# Shaping a minibinder against a FlgO domain-containing protein

The target is a FlgO domain-containing protein from Flavobacteriales.

Target sequence: MTSQPRWFTLLATALLGLGSALPNKAAAQTQLYELQGFRELALTHTTIAILPFKGAAFVSPLQSMMQDDADIRREADLRGLEMQATLESWFLKRSERGKFIVQVQPTTETNAILNNNGVTLDNLTERTPQEVAKLLGVDAIVTGTVQARQPSMLAAAAVSWMTQGSSNVNSYAILDLEVYDTEYGELQCNYRKRILRSPWVGESRLLHVLARKTSRRIAYKGKL

Starting binder sequence: MAKPEDEMTEEELDALDAAEDANESPGSFDYRGPLPIPEGEPPDFAEKHRKAHEAYLRRQAAER

Backbone model:
């Protein structure tokens, strides 16, 4: 019962150590890919839709002990919906200034169509992006995942005290955003972004920053 | 060192974002072209976009 093999402990430690020694590409701030030909295709587009994003939550051991899994999932889902709405707001802002050339289907209309057809975040992957885009009646869809976390002030103070100020505790957010066109069902753009901010910055502010950066980088910017 | 972002105009924020992009750590990239994707890209990222690019090339060949 108590005699776990020591090699199992060493193996687990080595795997954790190996993981931390991997190239730090997951910590890279920006990764952007744009399919060749997308800018030409984008000029033919009239309307796009933003899907509800899938929220991801960082769950500490303490949080897992103090919160029900359903509550953790609900908070993540609300974060994904907030990302969707925040992206809509920034795309509309850019459009008002002539910096965004397509119309955005209202997210209330998008979500109503999805709900009426039984499409949820849990079953979204059972359909191709093209099938979802056709269901919405748009020329492309914007979809992805988002995570945003503000550390607790008590945890931040404890870490700073224990490390004599040598460890930074930051608010952070991670976005993985994809654009699929309706005509071909192809991944036209993939934008992965990680941001760090002071621990005083809340999650909603992080989403606004992500949406701003996205709206500057997505290739619906202009016609000649 | 930065002026508070809520005091910035959209143009100032875009300049801030562009400067941040220019100074990002190794492993960040901005790729808007044909394959090959730059070395150092995560394997799942490279494979996903290789498949999309191959589909694009097939489509272009069919339109000729």
């Amino acid at each position: 019962m108590t005699s776990q093999p020591r090699w199992f402990t060493l193996l687990a430690t080595a795997l954790l150590g190996l993981g931390s020694a991997l190239p730090n590409k997951a910590a890279a701030q920006t990764q952007l890919y744009e399919l060749q030909g997308f800018r030409e295709l984008a000029l033919t587009h009239t309307t796009i839709a933003i899907l509800p994003f899938k929220g991801a939550a960082f769950v500490s051991p303490l949080q897992s002990m103090m919160q029900d899994d359903a509550d953790i999932r609900r908070e993540a889902d609300l974060r994904g919906l907030e990302m969707q709405a925040t992206l809509e707001s920034w795309f509309l802002k850019r459009s008002e200034r002539g910096k965004f050339i397509v119309q955005v289907q209202p997210t209330t209309e998008t979500n109503a169509i999805l709900n009426n057809n039984g499409v949820t975040l849990d079953n979204l992957t059972e359909r191709t992006p093209q099938e979802v885009a056709k269901l919405l009646g748009v020329d492309a869809i914007v979809t992805g995942t988002v995570q945003a976390r503000q550390p607790s002030m008590l945890a931040a103070a404890a870490v700073s005290w224990m490390t004599q100020g040598s460890s930074n505790v930051n608010s952070y957010a991670i976005l993985d955003l994809e654009v699929y066109d309706t005509e071909y069902g192809e991944l036209q753009c993939n934008y992965r972004k990680r941001i760090l901010r002071s621990p005083w910055v809340g999650e909603s502010r992080l989403l606004h920053v992500l949406a701003r950066k996205t709206s500057r980088r997505i290739a619906y910017k202009g016609k000649l | 060192m930065a002026k508070p972002e809520d005091e910035m105009t959209e143009e100032e924020l875009d300049a801030l974002d562009a400067a941040e992009d220019a100074n990002e750590s190794p492993g960040s990239f901005d790729y808007r072209g044909p394959l090959p994707i730059p070395e150092g890209e995560p394997p799942d990222f490279a494979e996903k976009h290789r498949k999309a690019h191959e589909a694009y090339l097939r489509r272009q060949a069919a339109e000729r």

Every structure here is predicted, and every binding outcome is inferred from those models rather than measured.

## The binder's strand and flanking helices

Step 1 makes I37Y and H49V in the starting design, our baseline. Binder I37 and H49 both rest on target Y33, and H49 also touches target L187 and N190. Should binding get better or worse?

Result: Worse; predicted binding drops. Y37 finds no steady partner, and V49 keeps only target Y33. Lost packing may be responsible, though neither substitution is isolated. Only predicted improvements are carried forward, so the baseline stays.

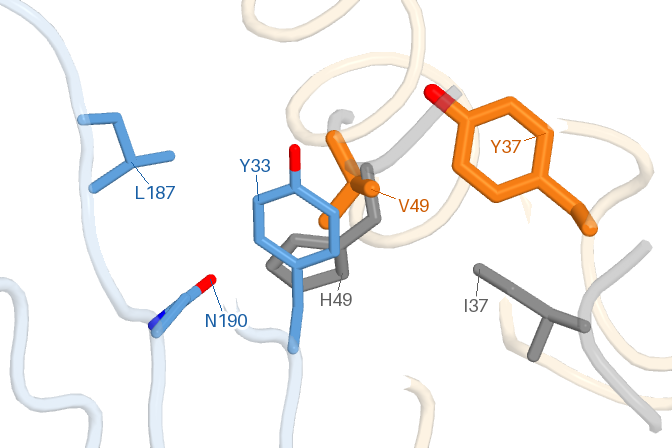
H49V and I37Y near target Y33, L187 and N190, with old side chains gray, new ones orange and target residues blue. Dashes in these pictures mark polar contacts in a single prediction; the text goes by what most predictions agree on, which may be fewer bonds.

Step 2 tries F29W. On the binder's strand, F29 forms backbone hydrogen bonds with target T30 and L32 and lies against Q31 and L32. Does binding survive intact?

Result: Yes, predicted binding is about the same. W29 keeps those contacts and reaches target Y33, suggesting room for a larger ring but little reward.

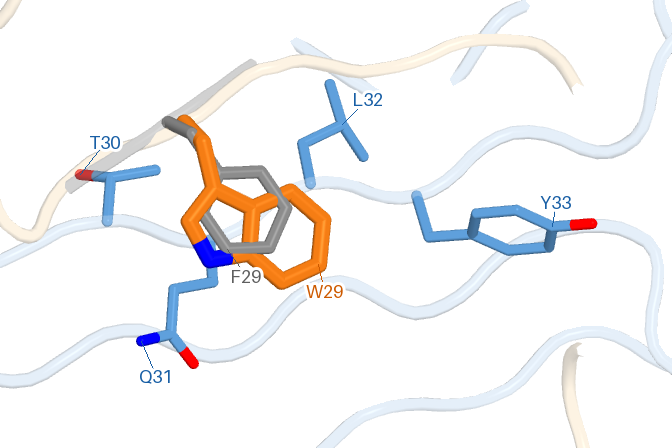
F29W beside target T30, Q31, L32 and Y33.

Step 3 pairs L13F with R59K. L13, in the binder's first helix, touches target R212. R59, in its second, leans on target Y184 and forms a salt bridge with E186. Is this a better binder?

Result: No, it is predicted to be far poorer. The binder cannot be placed reliably, so no contacts reveal which substitution is responsible.

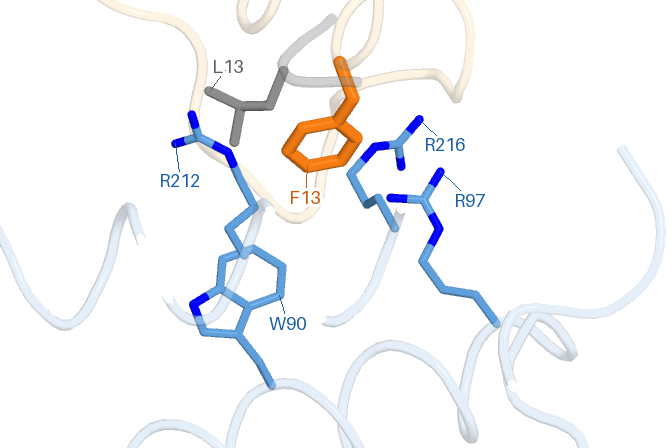
L13F with target W90, R97, R212 and R216.

Step 4 makes L35K and E41Q, at binder loop positions with no steady target contact. Do they affect binding at all?

Result: Not really; the prediction is neutral. K35 stays unengaged, while Q41 hydrogen-bonds to target Q31, perhaps merely replacing a bond to water.

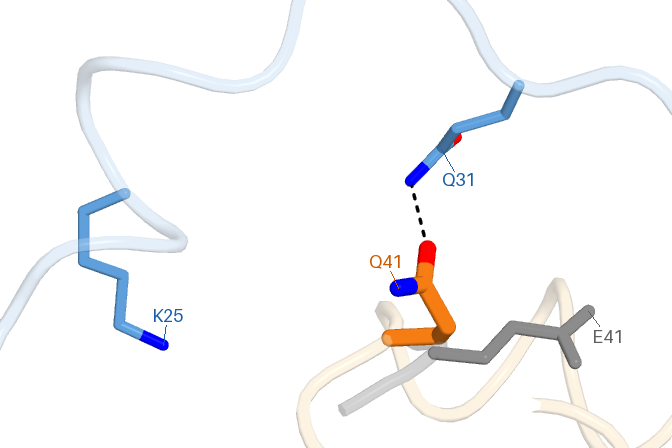
E41Q near target K25 and Q31.

Step 5 tries F29D, replacing the binder ring that lies against target Q31 and L32. Does the variant bind more tightly?

Result: No, it is expected to bind less tightly. D29 keeps the backbone bonds but loses the packing, suggesting that the side chain contributes beyond strand pairing.

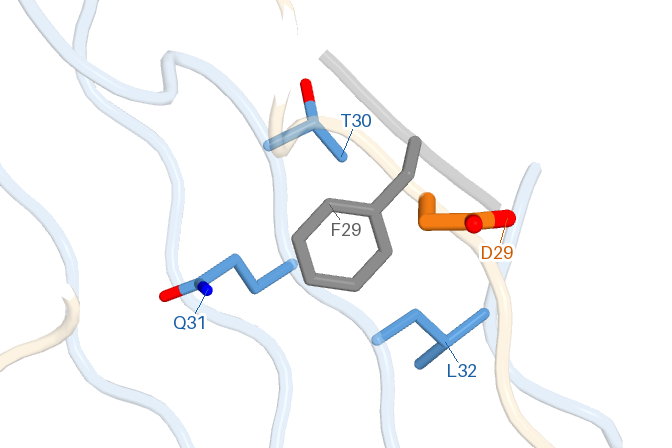
F29D beside target T30, Q31 and L32.

Step 6 makes R59Y, at the binder's contact with target Y184 and E186. Would this bind better or worse than the baseline?

Result: Far worse, in the prediction, with no reliable placement of the binder. Tyrosine cannot form the salt bridge, which may anchor this end of the helix.

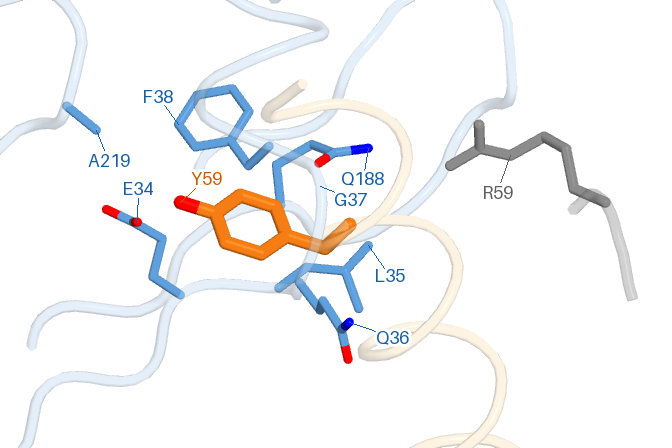
R59Y, laid onto the earlier design's pose, with target E34, L35, Q36, G37 and F38.

## The first helix and the target's basic face

Step 7 tries A18D, still on the starting design. Binder A18 only grazes target R216. Does binding come through intact?

Result: Yes, modelled binding is essentially unchanged. Binder D18, D14 and D17 gain salt bridges to target R216 while binder D21 loses its own, so the acids may just be sharing one partner.

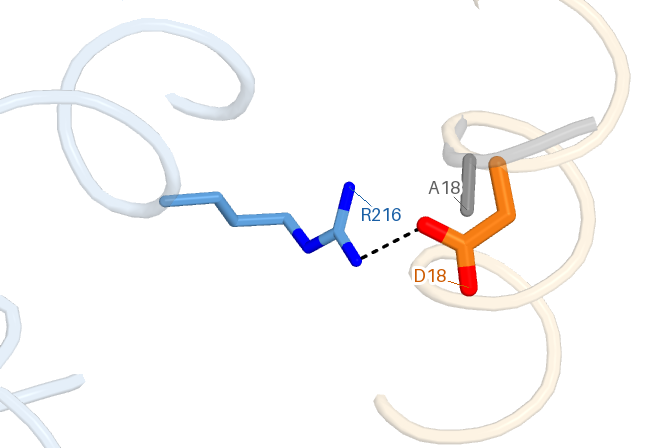
A18D next to target R216.

Step 8 combines E20K and Y31W. Binder E20 pairs with the charge of target K213. Binder Y31 makes backbone bonds to target L32 and E34 and rests on Y33. Is this version the better binder?

Result: No, it is predicted to be poorer. W31 preserves its predecessor's contacts, whereas K20 puts a positive charge beside target K213. Repulsion is plausible, though the substitutions are not separated.

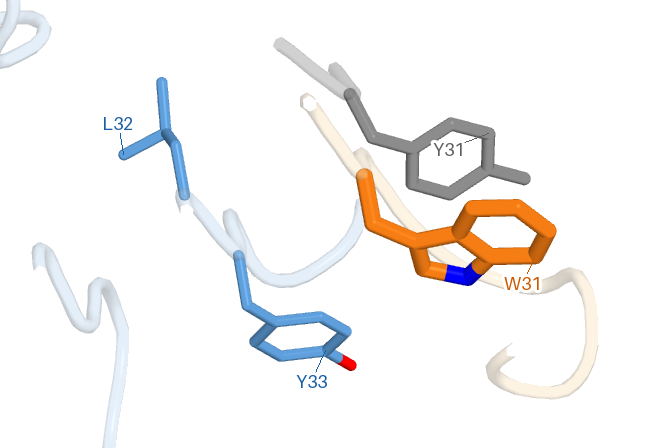
Y31W beside target L32 and Y33.

Step 9 makes L13F and D17T. Binder L13 touches target R212, while binder D17 forms salt bridges with target R212 and K213 and lies against R216. Does the pair change binding?

Result: Not appreciably, as computed. F13 spreads over target W90, R212 and R216, and T17 hydrogen-bonds to R212. Added packing may offset lost salt bridges. Tolerance of L13F here points toward R59K as the trouble in step 3, without proving it.

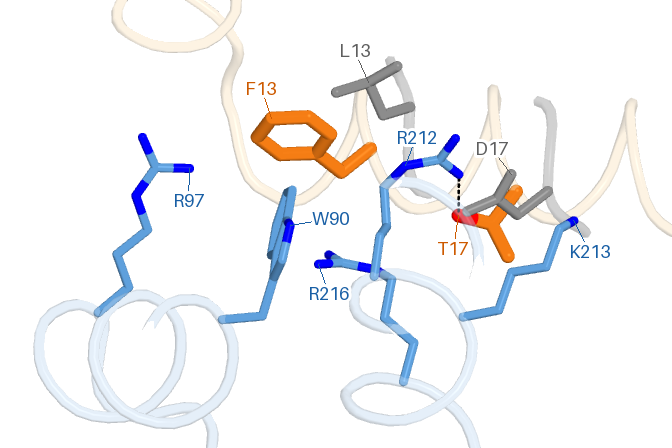
D17T and L13F among target W90, R97, R212, K213 and R216.

Step 10 tries D14Q. Binder D14 forms a salt bridge with target R94 and touches R216. Is binding any tighter?

Result: No, it is predicted to be about as tight. Q14 trades the bridge for a hydrogen bond to target R216, and the binder's remaining acids may cushion the loss.

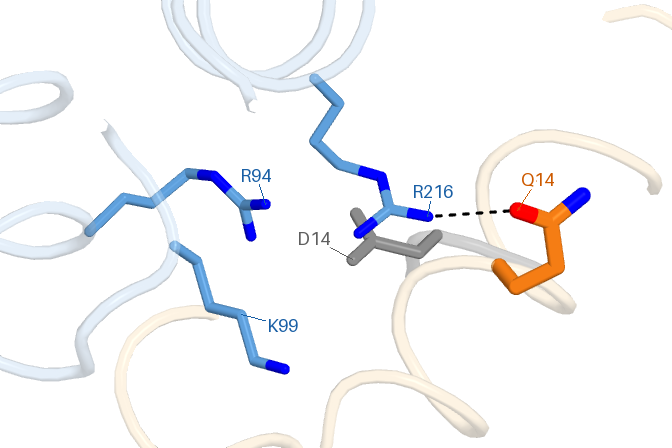
D14Q with target R94, K99 and R216.

## Around the target's strands

Step 11 makes D21E and F45L. Binder D21 forms salt bridges with target K193, R216 and R217, and binder F45 covers target Q31, Y33, N190 and R192. Should we expect better or worse binding?

Result: Better; predicted binding improves, and both substitutions enter the baseline. E21 keeps target R216 and R217 and touches T30, while L45 retains target Q31 and R192. Binder G33 gains a backbone bond to target E34, and binder K48 a salt bridge to target D176. A longer acid or a smaller hydrophobic group may seat the binder better, but neither earns sole credit.

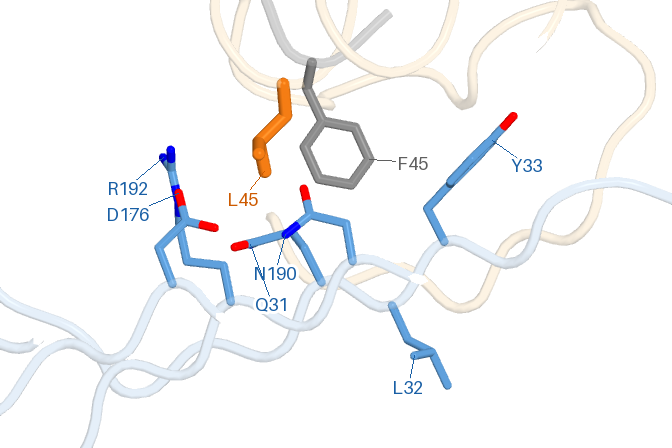
F45L among target Q31, Y33, D176, N190 and R192.

Step 12 combines F29N and R59Q. Binder F29 lies on target Q31 and L32, and binder R59 holds target Y184 and E186. Does binding survive both?

Result: No, predicted binding weakens sharply. N29 keeps only its backbone bonds, and Q59 touches target Y184 without the E186 salt bridge. Both losses probably matter, given steps 5 and 6.

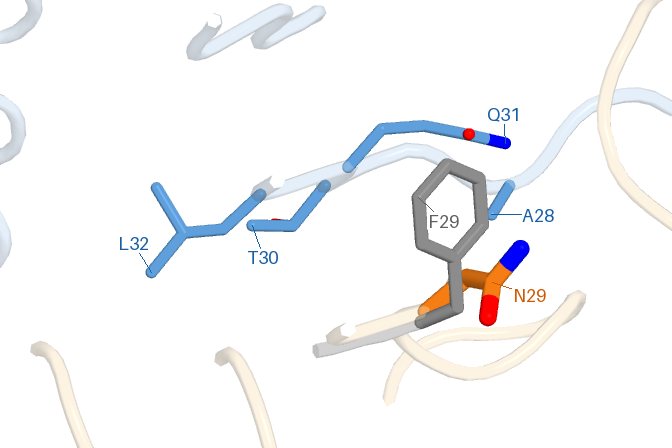
F29N near target A28, T30, Q31 and L32.

Step 13 pairs D6W with R59I. In this baseline, binder D6 and R59 form salt bridges with target R205 and E186, respectively. Does this make a better binder?

Result: No, the modelled binder is far poorer, and its position shifts. W6 scarcely reaches target R205, and I59 keeps only target Y184. Losing the E186 bridge again seems costly, though D6W may contribute.

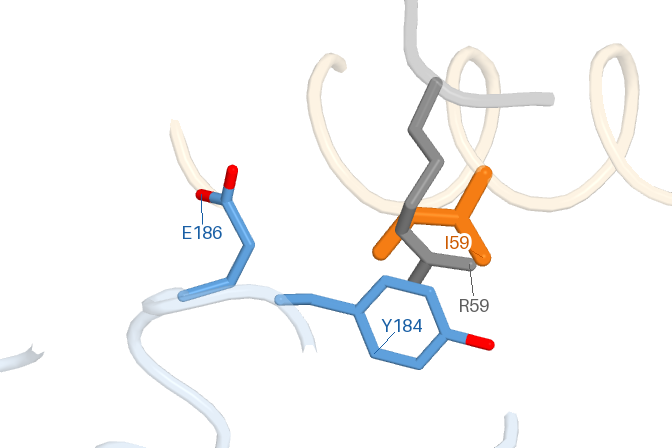
R59I beside target Y184 and E186.

Step 14 makes E21R and H49S. Binder E21 engages target T30, R216 and R217, while binder H49 touches and hydrogen-bonds to target Y33 and N190. Is there any effect on binding?

Result: Yes, a large predicted weakening. R21 faces the like charge of target R217, and S49 retains only packing against target Y33. Charge reversal and the lost hydrogen bonds could each contribute.

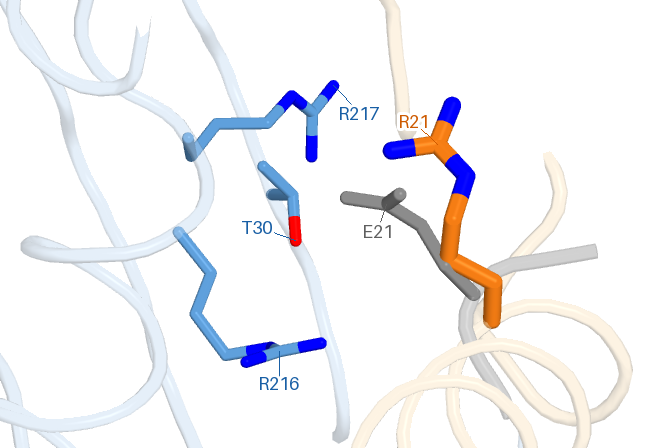
E21R with target T30, R216 and R217.

Step 15 tries H53N. In the binder's second helix, H53 only brushes target Y33, L35 and Q36. Does the variant hold on more tightly?

Result: Yes, it is predicted to bind more tightly, and H53N joins the baseline. N53 hydrogen-bonds to target Y33, and binder G33 adds a backbone bond to target Q36. The compact amide may fit better and allow the strand pairing to extend.

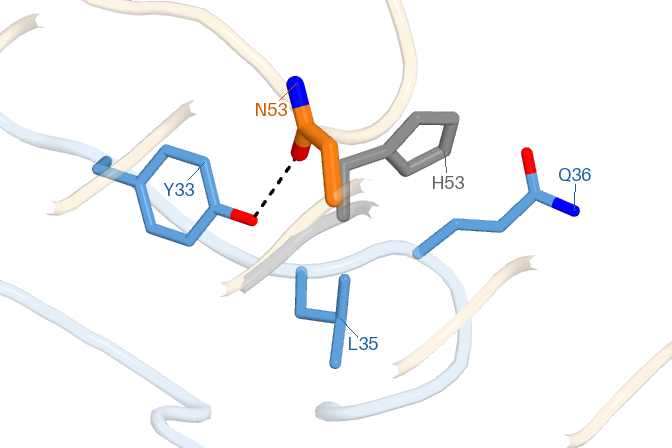
H53N near target Y33, L35 and Q36.

Step 16 tries F29W on this new baseline, where binder F29 still rests against target Q31 and L32. Is binding better or worse?

Result: Neither; predicted binding is about the same, so F29 stays. W29 keeps the backbone bonds and packing against target Q31, again suggesting that either ring serves.

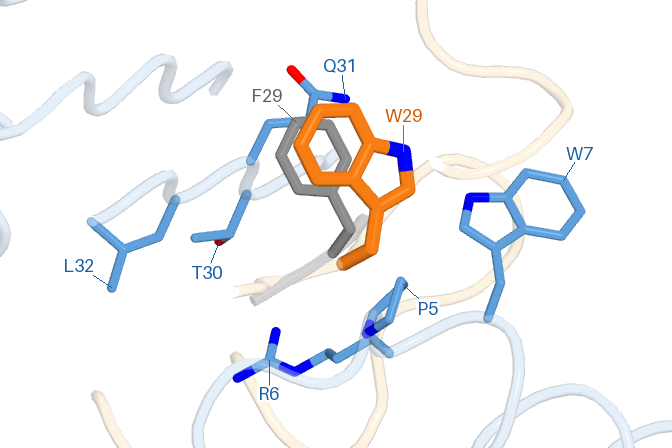
F29W, with the old binder laid onto the new pose, near target W7, T30, Q31 and L32.

## The whole interface

The best design carries D21E, F45L and H53N. It is predicted to bind far better than the start, with a confidently modelled interface.

Final binder sequence: MAKPEDEMTEEELDALDAAEEANESPGSFDYRGPLPIPEGEPPDLAEKHRKANEAYLRRQAAER

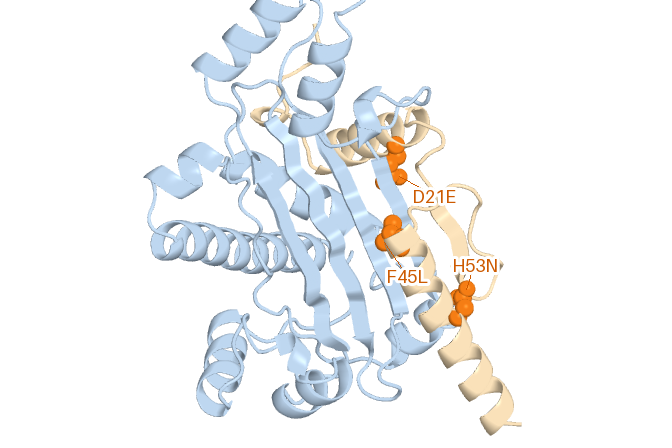
The final complex, with the target pale blue, the binder pale orange and side chains that differ from the start as orange spheres.

The predictions favor an acidic first helix against the target's basic face, with binder E20 near target K213 and binder E21 near target R216 and R217. Avoid positive charges at those two positions, although each was tried only alongside another substitution. Binder positions 14 and 17 appear more forgiving, and another acid at 18 adds little.

They also favor backbone pairing from binder positions 29, 31 and 33 along target T30 to Q36, with an aromatic ring at binder position 29 rather than a small polar or acidic group.

In the binder's second helix, the favored combination is leucine at 45, histidine at 49, hydrogen-bonding asparagine at 53 and arginine at 59. Both variants that shrink H49 fare worse, though each carries another substitution. Above all, keep R59 against target Y184 and E186: every variant replacing it, even with lysine, is predicted to bind far worse.